The binder covers a mostly helical face of Roseobacter sp. acylphosphatase, together with a neighbouring loop and strands. Exposed leucines and a tryptophan offer nonpolar surface among polar and charged residues.

Target sequence: MTASITLTGVLGPAPMLPWIEGHAAKLGIRMRVISASQTCIRFEATGAEEMLQALTLGCSLGPHGVWVETADLTTL

Starting antibody Fv: VH: QVQLVQSGGGVVQPGRSLKLSCLASGYTFSISLMNWVKQRPGRGLEWIGRIFVFPDETHYNQDFKDRFTISRDKSKNTLYLQMNSLRPEDTAVYYCARQILKILEDWGQGTLVTVSS VL: DIQMTQSPSTLSASVGDRVTITCKASENINSVLSWYQQKPGKAPKLLIYGASSLQTGVPSRFSGSGSGTDFTLTISSLQPDDFATYYCGQNYSEPWTFGQGTKVEVK

Structure prediction before any mutation:
Amino acid sequence: MTASITLTGVLGPAPMLPWIEGHAAKLGIRMRVISASQTCIRFEATGAEEMLQALTLGCSLGPHGVWVETADLTTL
Amino acid sequence: QVQLVQSGGGVVQPGRSLKLSCLASGYTFSISLMNWVKQRPGRGLEWIGRIFVFPDETHYNQDFKDRFTISRDKSKNTLYLQMNSLRPEDTAVYYCARQILKILEDWGQGTLVTVSS
Amino acid sequence: DIQMTQSPSTLSASVGDRVTITCKASENINSVLSWYQQKPGKAPKLLIYGASSLQTGVPSRFSGSGSGTDFTLTISSLQPDDFATYYCGQNYSEPWTFGQGTKVEVK
Repeated sequence: MTASITLTGVLGPAPMLPWIEGHAAKLGIRMRVISASQTCIRFEATGAEEMLQALTLGCSLGPHGVWVETADLTTL
Repeated sequence: QVQLVQSGGGVVQPGRSLKLSCLASGYTFSISLMNWVKQRPGRGLEWIGRIFVFPDETHYNQDFKDRFTISRDKSKNTLYLQMNSLRPEDTAVYYCARQILKILEDWGQGTLVTVSS
Repeated sequence: DIQMTQSPSTLSASVGDRVTITCKASENINSVLSWYQQKPGKAPKLLIYGASSLQTGVPSRFSGSGSGTDFTLTISSLQPDDFATYYCGQNYSEPWTFGQGTKVEVK
């Protein structure tokens, strides 16, 4: 299953992208970053539906200094 | 409808242990962030910690880390708080809460723990 | 740890009054602050998150404002259902911490 995940908020791609990649790896998810800015990160992720939901949940917490306002998962 | 039903409280002597339970329904428990919050009588709220139910990762307020353990049983949709070496200041109502983003959105009804001789 | 200080501790008000409660953080928490309402014997109920965003199902007479260290919860016209204790909580830095509470009671 492939999904588009969109995060908004006060992000910092430098700390946030490794956070996302670390959680994806633990969940067996392959991912590809589409765009990344201080306020919005979009990426595509491929894996089991339950694991994609867990990834979105992990991204919603984020590392220190990151505030995630929204985290949306849309199946492709 | 999300429901968090708590149990396991009571009156215990200092130095003893107690394990609180929080039964979850109305959502996919296996993919959730669950928290414990303490409220002493006439006082504010204290965050104890949280658990990612999967992959079973915990984060603690350091004030509780040495005596309290958060765990869960995915097959029973149940969150636990193990409290060891109880002291009179542990007398409180304990809440489980489901976290969405950085928000404690759904709360259990609370469980009273009284630590007294 | 980030300390959260509410004022006043107790507030007497009548139905129809405008009620203002303040919350001050000991250091910058951006806008990562929530307000909760709690009635006796009940769990806290989330009212406002992100300092100013109204939770679903919460009446529009509730509003929140502020950023940085100084935050305000306002009830524009107090209703009988609003007599309760209110807590602020910061979700910016762990451990998450809460104010001591403000009891809004009948004048």

HC and LC mark the antibody's heavy and light chains, each numbered sequentially; residues without a chain label belong to the target. All structures and binding outcomes here are computational estimates, and none has been measured. Each mutant is compared with the template, the best design so far, beginning with the starting Fv.

## Mutant 1

Which way does predicted affinity move with HC Leu33Asn and HC Glu57Asp?

Result: Downward. In the template, HC Leu33 packs against target Leu57, and HC Glu57 forms a salt bridge with Lys26. The mutant cannot be placed reliably, but polar asparagine may suit the leucine poorly, and the shorter aspartate may not reach the lysine.

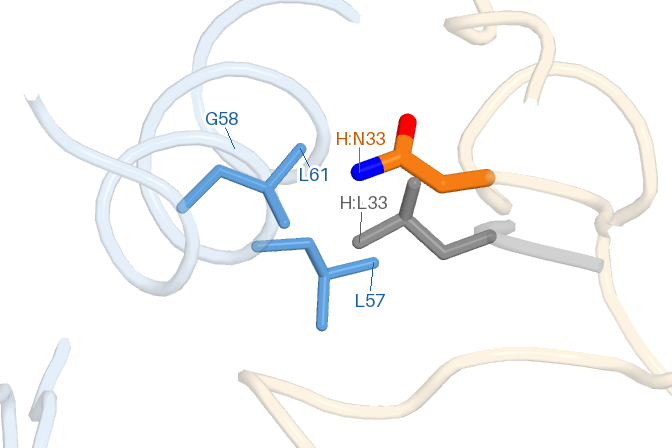
HC Leu33Asn, with the old side chain gray, the new one orange, and target Leu57, Gly58 and Leu61 blue. Dashes in these pictures mark polar contacts in a single prediction; the description keeps to bonds found in a majority of the models.

## Mutant 2

Is the mutant with HC Lys102Ile and LC Val32Trp predicted to bind worse than the template?

Result: Yes, worse. HC Lys102, in CDR-H3, hydrogen-bonds to the backbone of Leu61 and Val66, and both original residues rest against Trp67. No dependable pose emerges, but isoleucine's side chain cannot donate those bonds, and tryptophan may crowd the site.

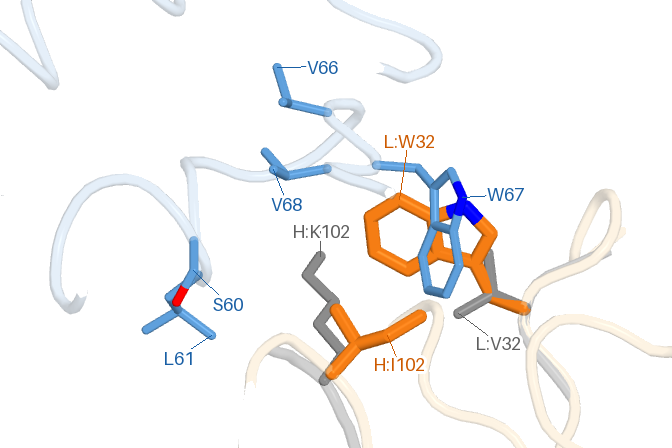
HC Lys102Ile and LC Val32Trp, overlaid on the template's pose, near target Leu61, Val66 and Trp67.

## Mutant 3

What is the computed effect of HC Leu101Lys and HC Lys102Phe?

Result: Unfavourable; predicted binding suffers. HC Leu101 originally lies against Ser60. The new arrangement is uncertain, but adding charge there while removing its neighbour's hydrogen-bonding amine is plausibly costly.

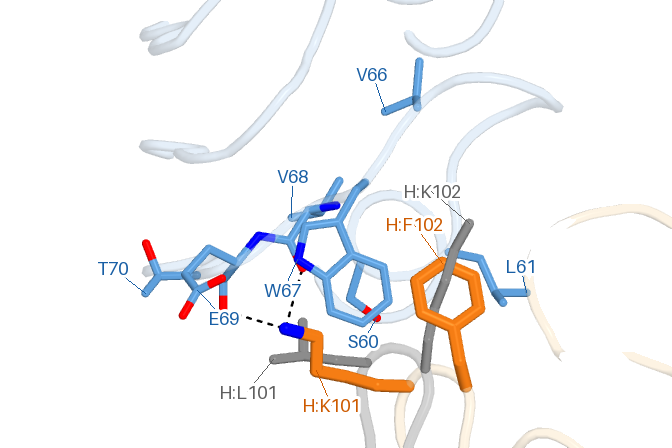
HC Leu101Lys and HC Lys102Phe near target Ser60, Leu61 and Trp67.

## Mutant 4

Are HC Phe52Arg and HC Leu101Val likely to raise or lower affinity?

Result: They are predicted to lower it. HC Phe52, in CDR-H2, covers Gly58 and Leu61 in the template. Arginine may suit that nonpolar patch poorly, and valine may fall short of Ser60, though there is no reliable pose to check.

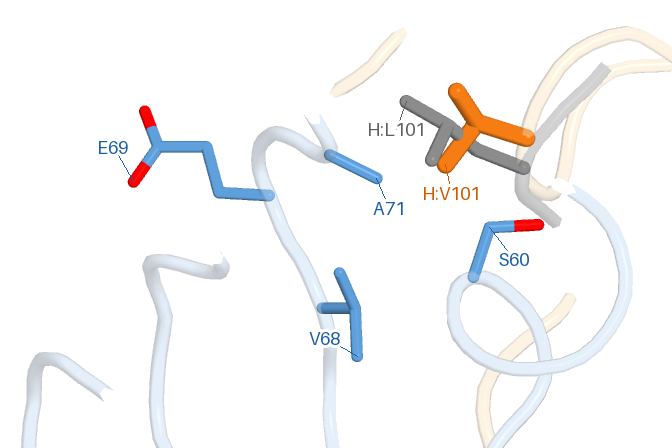
HC Leu101Val near target Ser60, Val68 and Ala71.

## Mutant 5

Where does modelled affinity go with HC Ser32Trp and HC Leu33Val?

Result: Downward. In CDR-H1, HC Ser32 only grazes target Leu57, while HC Leu33 packs against it. The mutant's placement is unresolved; tryptophan may be too bulky, or valine too short.

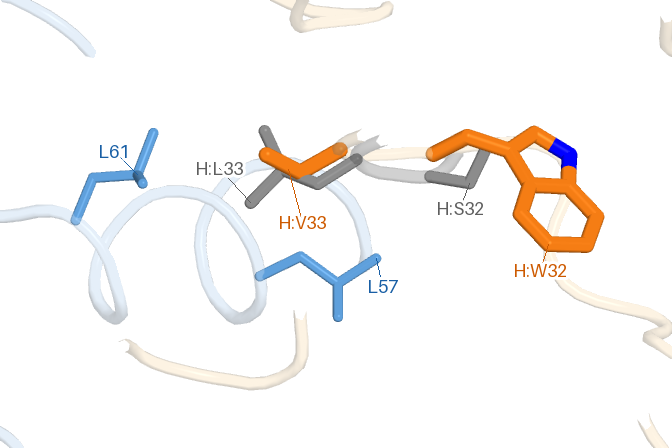
HC Ser32Trp and HC Leu33Val near target Leu57 and Leu61.

## Mutant 6

Do HC Ser32Arg and HC Leu101Ile make predicted binding worse?

Result: Yes. The original residues sit by target Leu57 and Ser60, respectively. Arginine adds bulk and charge, and isoleucine branches closer to the backbone. Either might disturb the fit, but without a trustworthy pose the cause stays open.

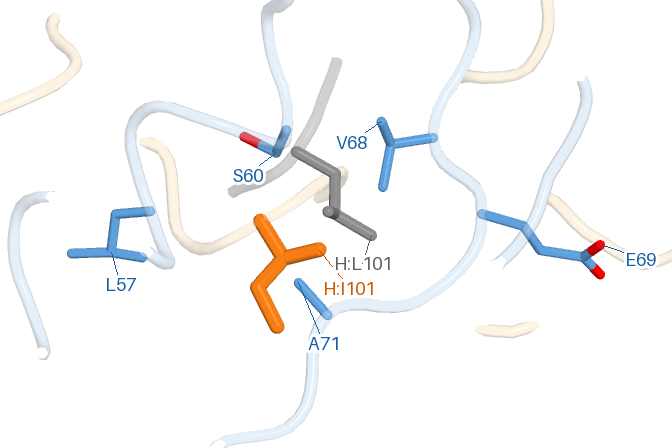
HC Leu101Ile near target Leu57, Ser60 and Val68.

## Mutant 7

How do HC Ile31Tyr and LC Ser93Glu affect predicted binding?

Result: Unfavourably. HC Ile31 nestles against target Glu50, Gln53 and Ala54, while LC Ser93 brushes His64. The new contacts cannot be assigned, though tyrosine may be too large for that helical surface.

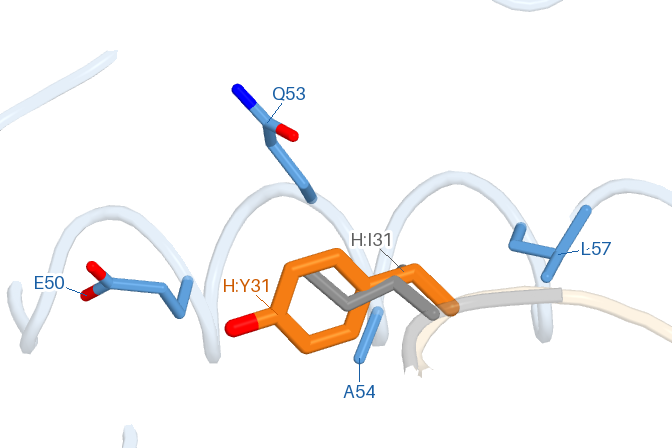
HC Ile31Tyr near target Glu50, Gln53 and Ala54.

## Mutant 8

Is affinity likely to be gained or lost with HC Ser32Leu and HC Lys102Pro?

Result: A loss is predicted. Leucine enlarges a residue that skims target Leu57. Proline removes the amine that bonds to the target backbone and may reshape CDR-H3, although the model settles on no clear pose.

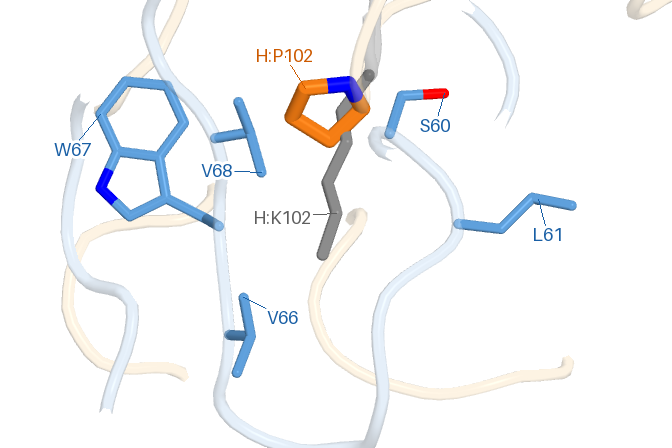
HC Lys102Pro near target Leu61, Val66 and Trp67.

## Mutant 9

Which way does computed affinity move with HC Pro55Leu and LC Ser31Lys?

Result: Upward, and both substitutions enter the template. HC Pro55 has no lasting target contact, whereas leucine packs against Leu27, plausibly extending the hydrophobic interface. LC position 31 makes no steady contact before or after. Nearby, HC Glu57 gains a hydrogen bond to His23, HC Phe54 meets target Glu50, and HC Phe52 trades Leu61 for Ala54.

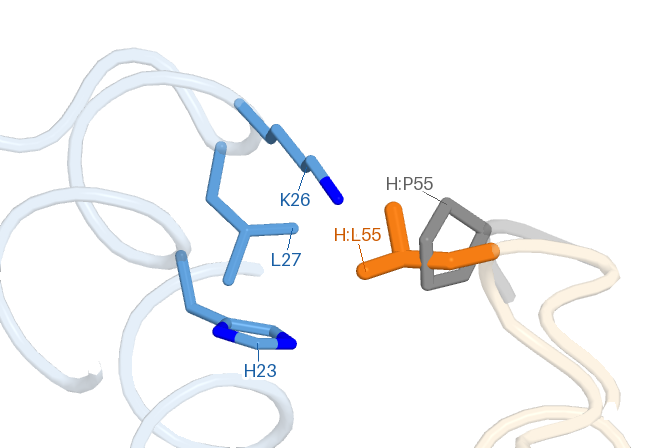
HC Pro55Leu near target His23, Lys26 and Leu27.

## Mutant 10

Is predicted binding worse with HC Glu57Leu and LC Tyr92Ile?

Result: Yes, worse. Leucine forfeits the glutamate's salt bridge to Lys26 and hydrogen bond to His23. LC Tyr92 packs against Gly65, which isoleucine merely grazes, and LC Ser93 loses a hydrogen bond to His64. Both polar and packing losses may contribute.

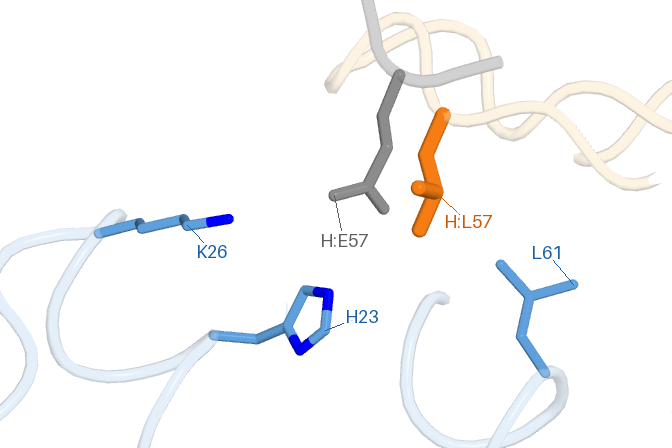
HC Glu57Leu near target His23, Lys26 and Leu61.

## Mutant 11

What is the modelled effect of HC Ser30Asp and HC Ser32Asp?

Result: Unfavourable; predicted binding weakens. HC Asp30 replaces a light contact with a negative charge close to target Glu50, suggesting repulsion. HC Asp32, like serine, hardly meets target Leu57. CDR-H3 gains hydrogen bonds to Ser60, but HC Phe54 and HC Lys102 lose some packing.

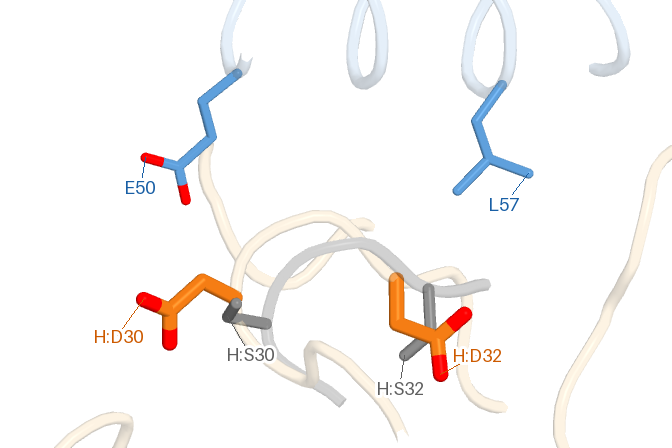
HC Ser30Asp and HC Ser32Asp near target Glu50 and Leu57.

## Mutant 12

Are HC Leu55Phe and LC Tyr92Arg likely to add or cost affinity?

Result: A large loss is predicted. The template's leucine rests on Leu27 and its tyrosine on Gly65. A rigid ring and a charged chain may fit these spots badly, but the mutant yields no credible pose to show how.

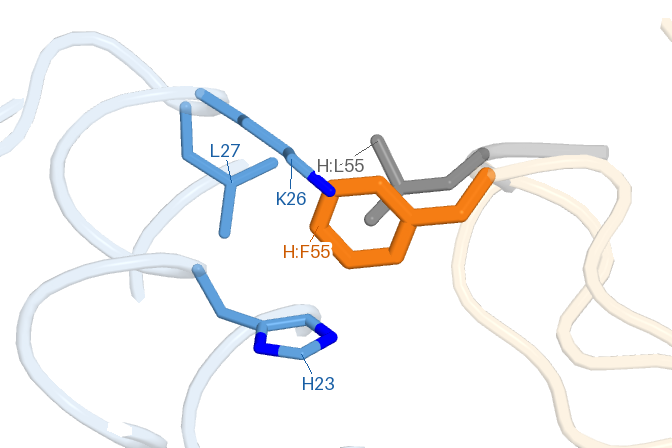
HC Leu55Phe near target His23, Lys26 and Leu27.

## Mutant 13

Where does predicted affinity go with HC Ile31Val and HC Phe52Glu?

Result: Sharply upward, and both are carried forward. Valine keeps isoleucine's contacts and adds target Leu57. Where HC Phe52 covers Ala54, Leu57 and Gly58, glutamate instead hydrogen-bonds to His23 and lies against Leu61, apparently using both its polar tip and its carbon stem.

HC Ser30 also gains a hydrogen bond to target Glu50, and HC Glu57 packs against Lys26 but releases His23. LC Ser93 loses its bond to His64. Neither substitution can take sole credit.

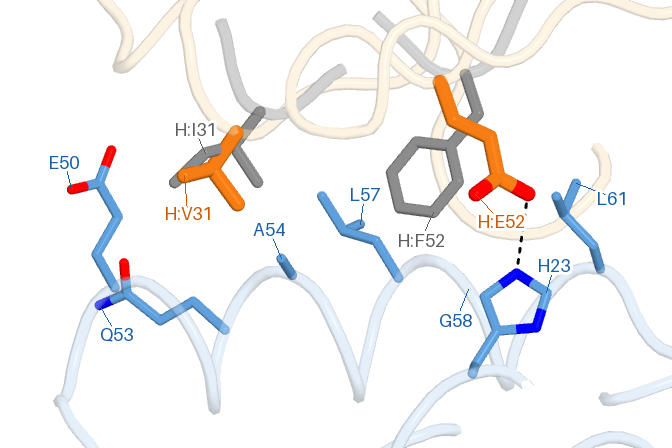
HC Ile31Val and HC Phe52Glu near target His23, Ala54, Leu57 and Leu61.

## Mutant 14

Is the mutant with LC Asn30Tyr and LC Val32Ala expected to bind worse than the template?

Result: No, it is predicted to bind better and becomes the template. In CDR-L1, tyrosine reaches Val10, where asparagine has no stable contact, and alanine retains valine's contact with Trp67. The smaller residue may make room for LC Tyr92, which now also meets Trp67. HC Leu101 exchanges Glu69 for Ala71.

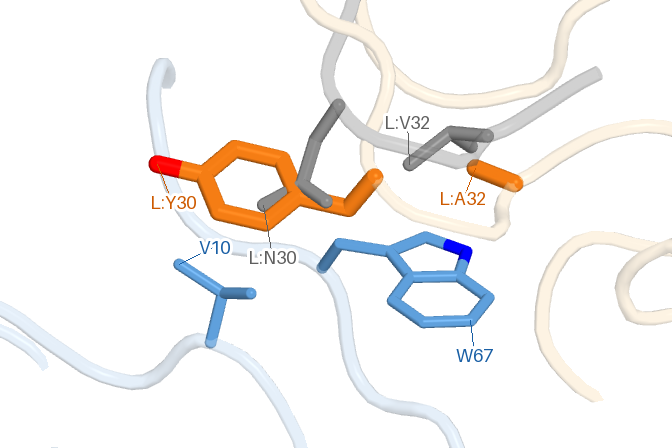
LC Asn30Tyr and LC Val32Ala near target Val10 and Trp67.

## Mutant 15

How do HC Leu33Met and LC Tyr92Asn affect computed binding?

Result: Very unfavourably. Methionine keeps target Leu57 but loses Leu61, and asparagine gives up the tyrosine's packing against Trp67. HC Val31 and HC Glu52 also lose contact with the target leucines, suggesting a broadly loosened hydrophobic fit.

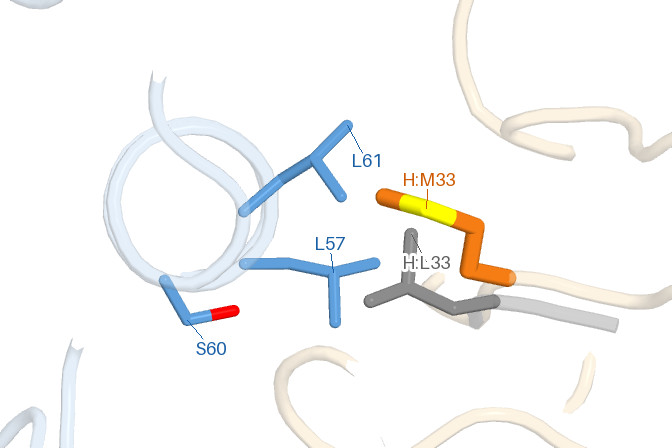
HC Leu33Met near target Leu57, Ser60 and Leu61.

## Mutant 16

Is affinity likely to rise or fall with HC Arg50Met and HC Leu101Tyr?

Result: It is predicted to fall. Methionine retains arginine's contact with Leu61. Tyrosine keeps Ala71 and hydrogen-bonds to its backbone but loses Thr70, while HC Val31 loses target Leu57. These mixed changes do not clearly explain the decline.

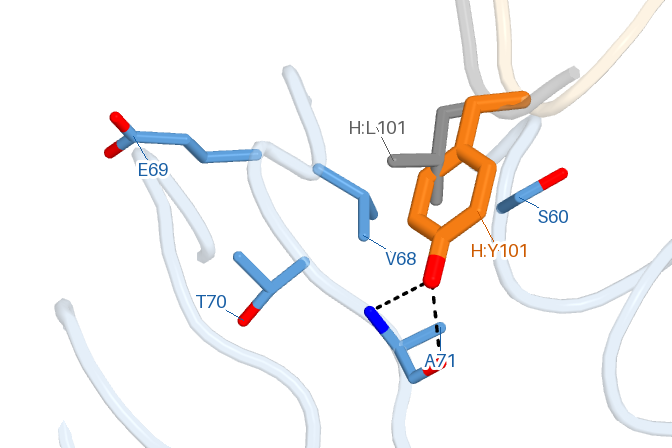
HC Leu101Tyr near target Thr70 and Ala71.

## Mutant 17

Which way does modelled affinity move with HC Glu52Asp and HC Leu101Phe?

Result: Steeply downward. Aspartate, one carbon shorter, loses both His23 and Leu61. Nearby, HC Leu55 loses its packing against Lys26 and Leu27, as does HC Glu57 against Lys26. Phenylalanine adds Ser60, Val68 and Glu69 to leucine's contacts, so the cost may lie in a disengaged CDR-H2, though either substitution could cause that.

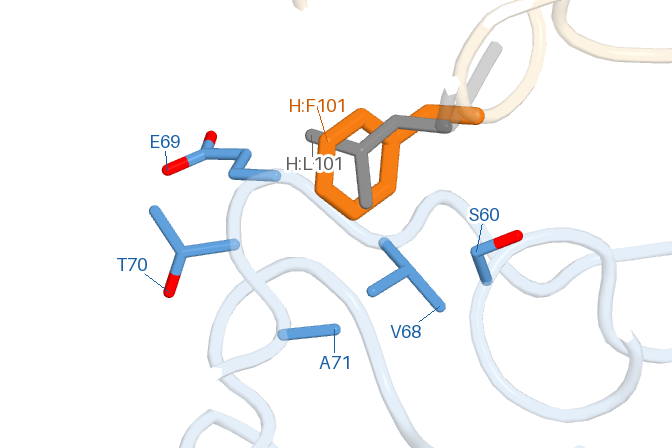
HC Leu101Phe near target Ser60 and Val68 through Ala71.

## Mutant 18

Do HC Leu101Gly and LC Ala32Val make predicted binding worse?

Result: Yes, far worse. Glycine removes the side chain lying against Thr70 and Ala71, while the restored valine still meets Trp67. HC Val31, HC Leu33 and HC Glu52 each lose a target leucine contact, so the changes may unseat more than their immediate surroundings.

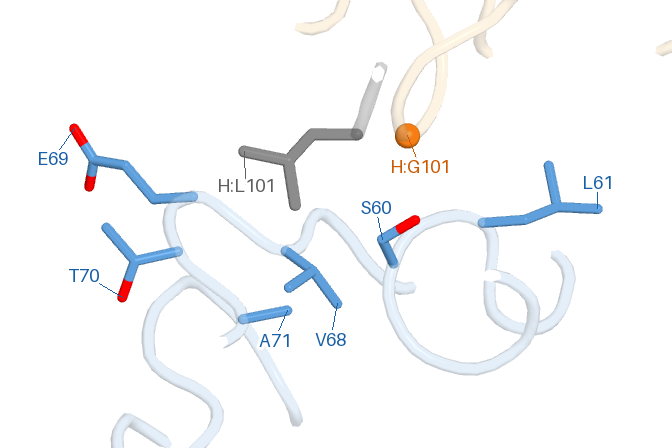
HC Leu101Gly near target Ser60, Leu61, Thr70 and Ala71.

## What the target favours

The best design is mutant 14, predicted to bind far better than the starting Fv. It carries HC Ile31Val, HC Phe52Glu, HC Pro55Leu, LC Asn30Tyr, LC Ser31Lys and LC Val32Ala, and its interface is modelled with confidence.

Final sequence: VH: QVQLVQSGGGVVQPGRSLKLSCLASGYTFSVSLMNWVKQRPGRGLEWIGRIEVFLDETHYNQDFKDRFTISRDKSKNTLYLQMNSLRPEDTAVYYCARQILKILEDWGQGTLVTVSS VL: DIQMTQSPSTLSASVGDRVTITCKASENIYKALSWYQQKPGKAPKLLIYGASSLQTGVPSRFSGSGSGTDFTLTISSLQPDDFATYYCGQNYSEPWTFGQGTKVEVK

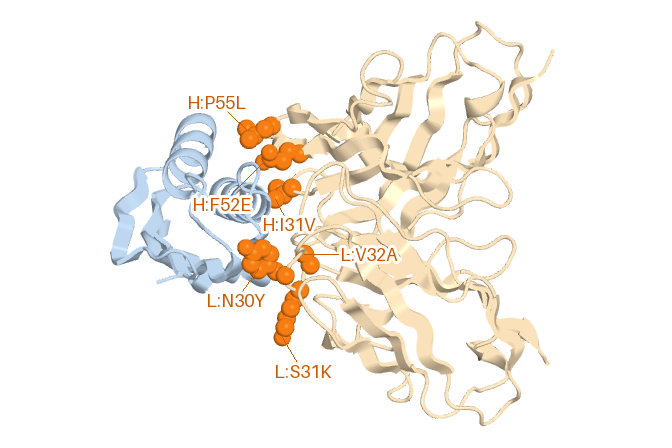
The final complex, with the target pale blue, the binder pale orange and the substituted side chains as orange spheres.

The predictions favour modest aliphatic side chains, HC Val31 and HC Leu33, over the helix bearing target Leu57 and Leu61, with HC Arg50 alongside. Around Leu27 they favour hydrophobic HC Phe54 and HC Leu55, flanked by glutamates long enough to reach polar partners: HC Glu52 for His23 and HC Glu57 for Lys26.

In CDR-H3, they favour HC Leu101 against the strand and HC Lys102 donating hydrogen bonds to the target backbone. Trp67 is best enclosed by small LC Ala32, aromatic LC Tyr92 and LC Lys31, while LC Tyr30 covers Val10.

The predictions discourage negative charge beside target Glu50, enlarging HC Ser32, shortening either glutamate, and replacing HC Leu33, HC Leu101, HC Lys102 or LC Tyr92. Because every mutant pairs two substitutions, each single-position preference remains an inference.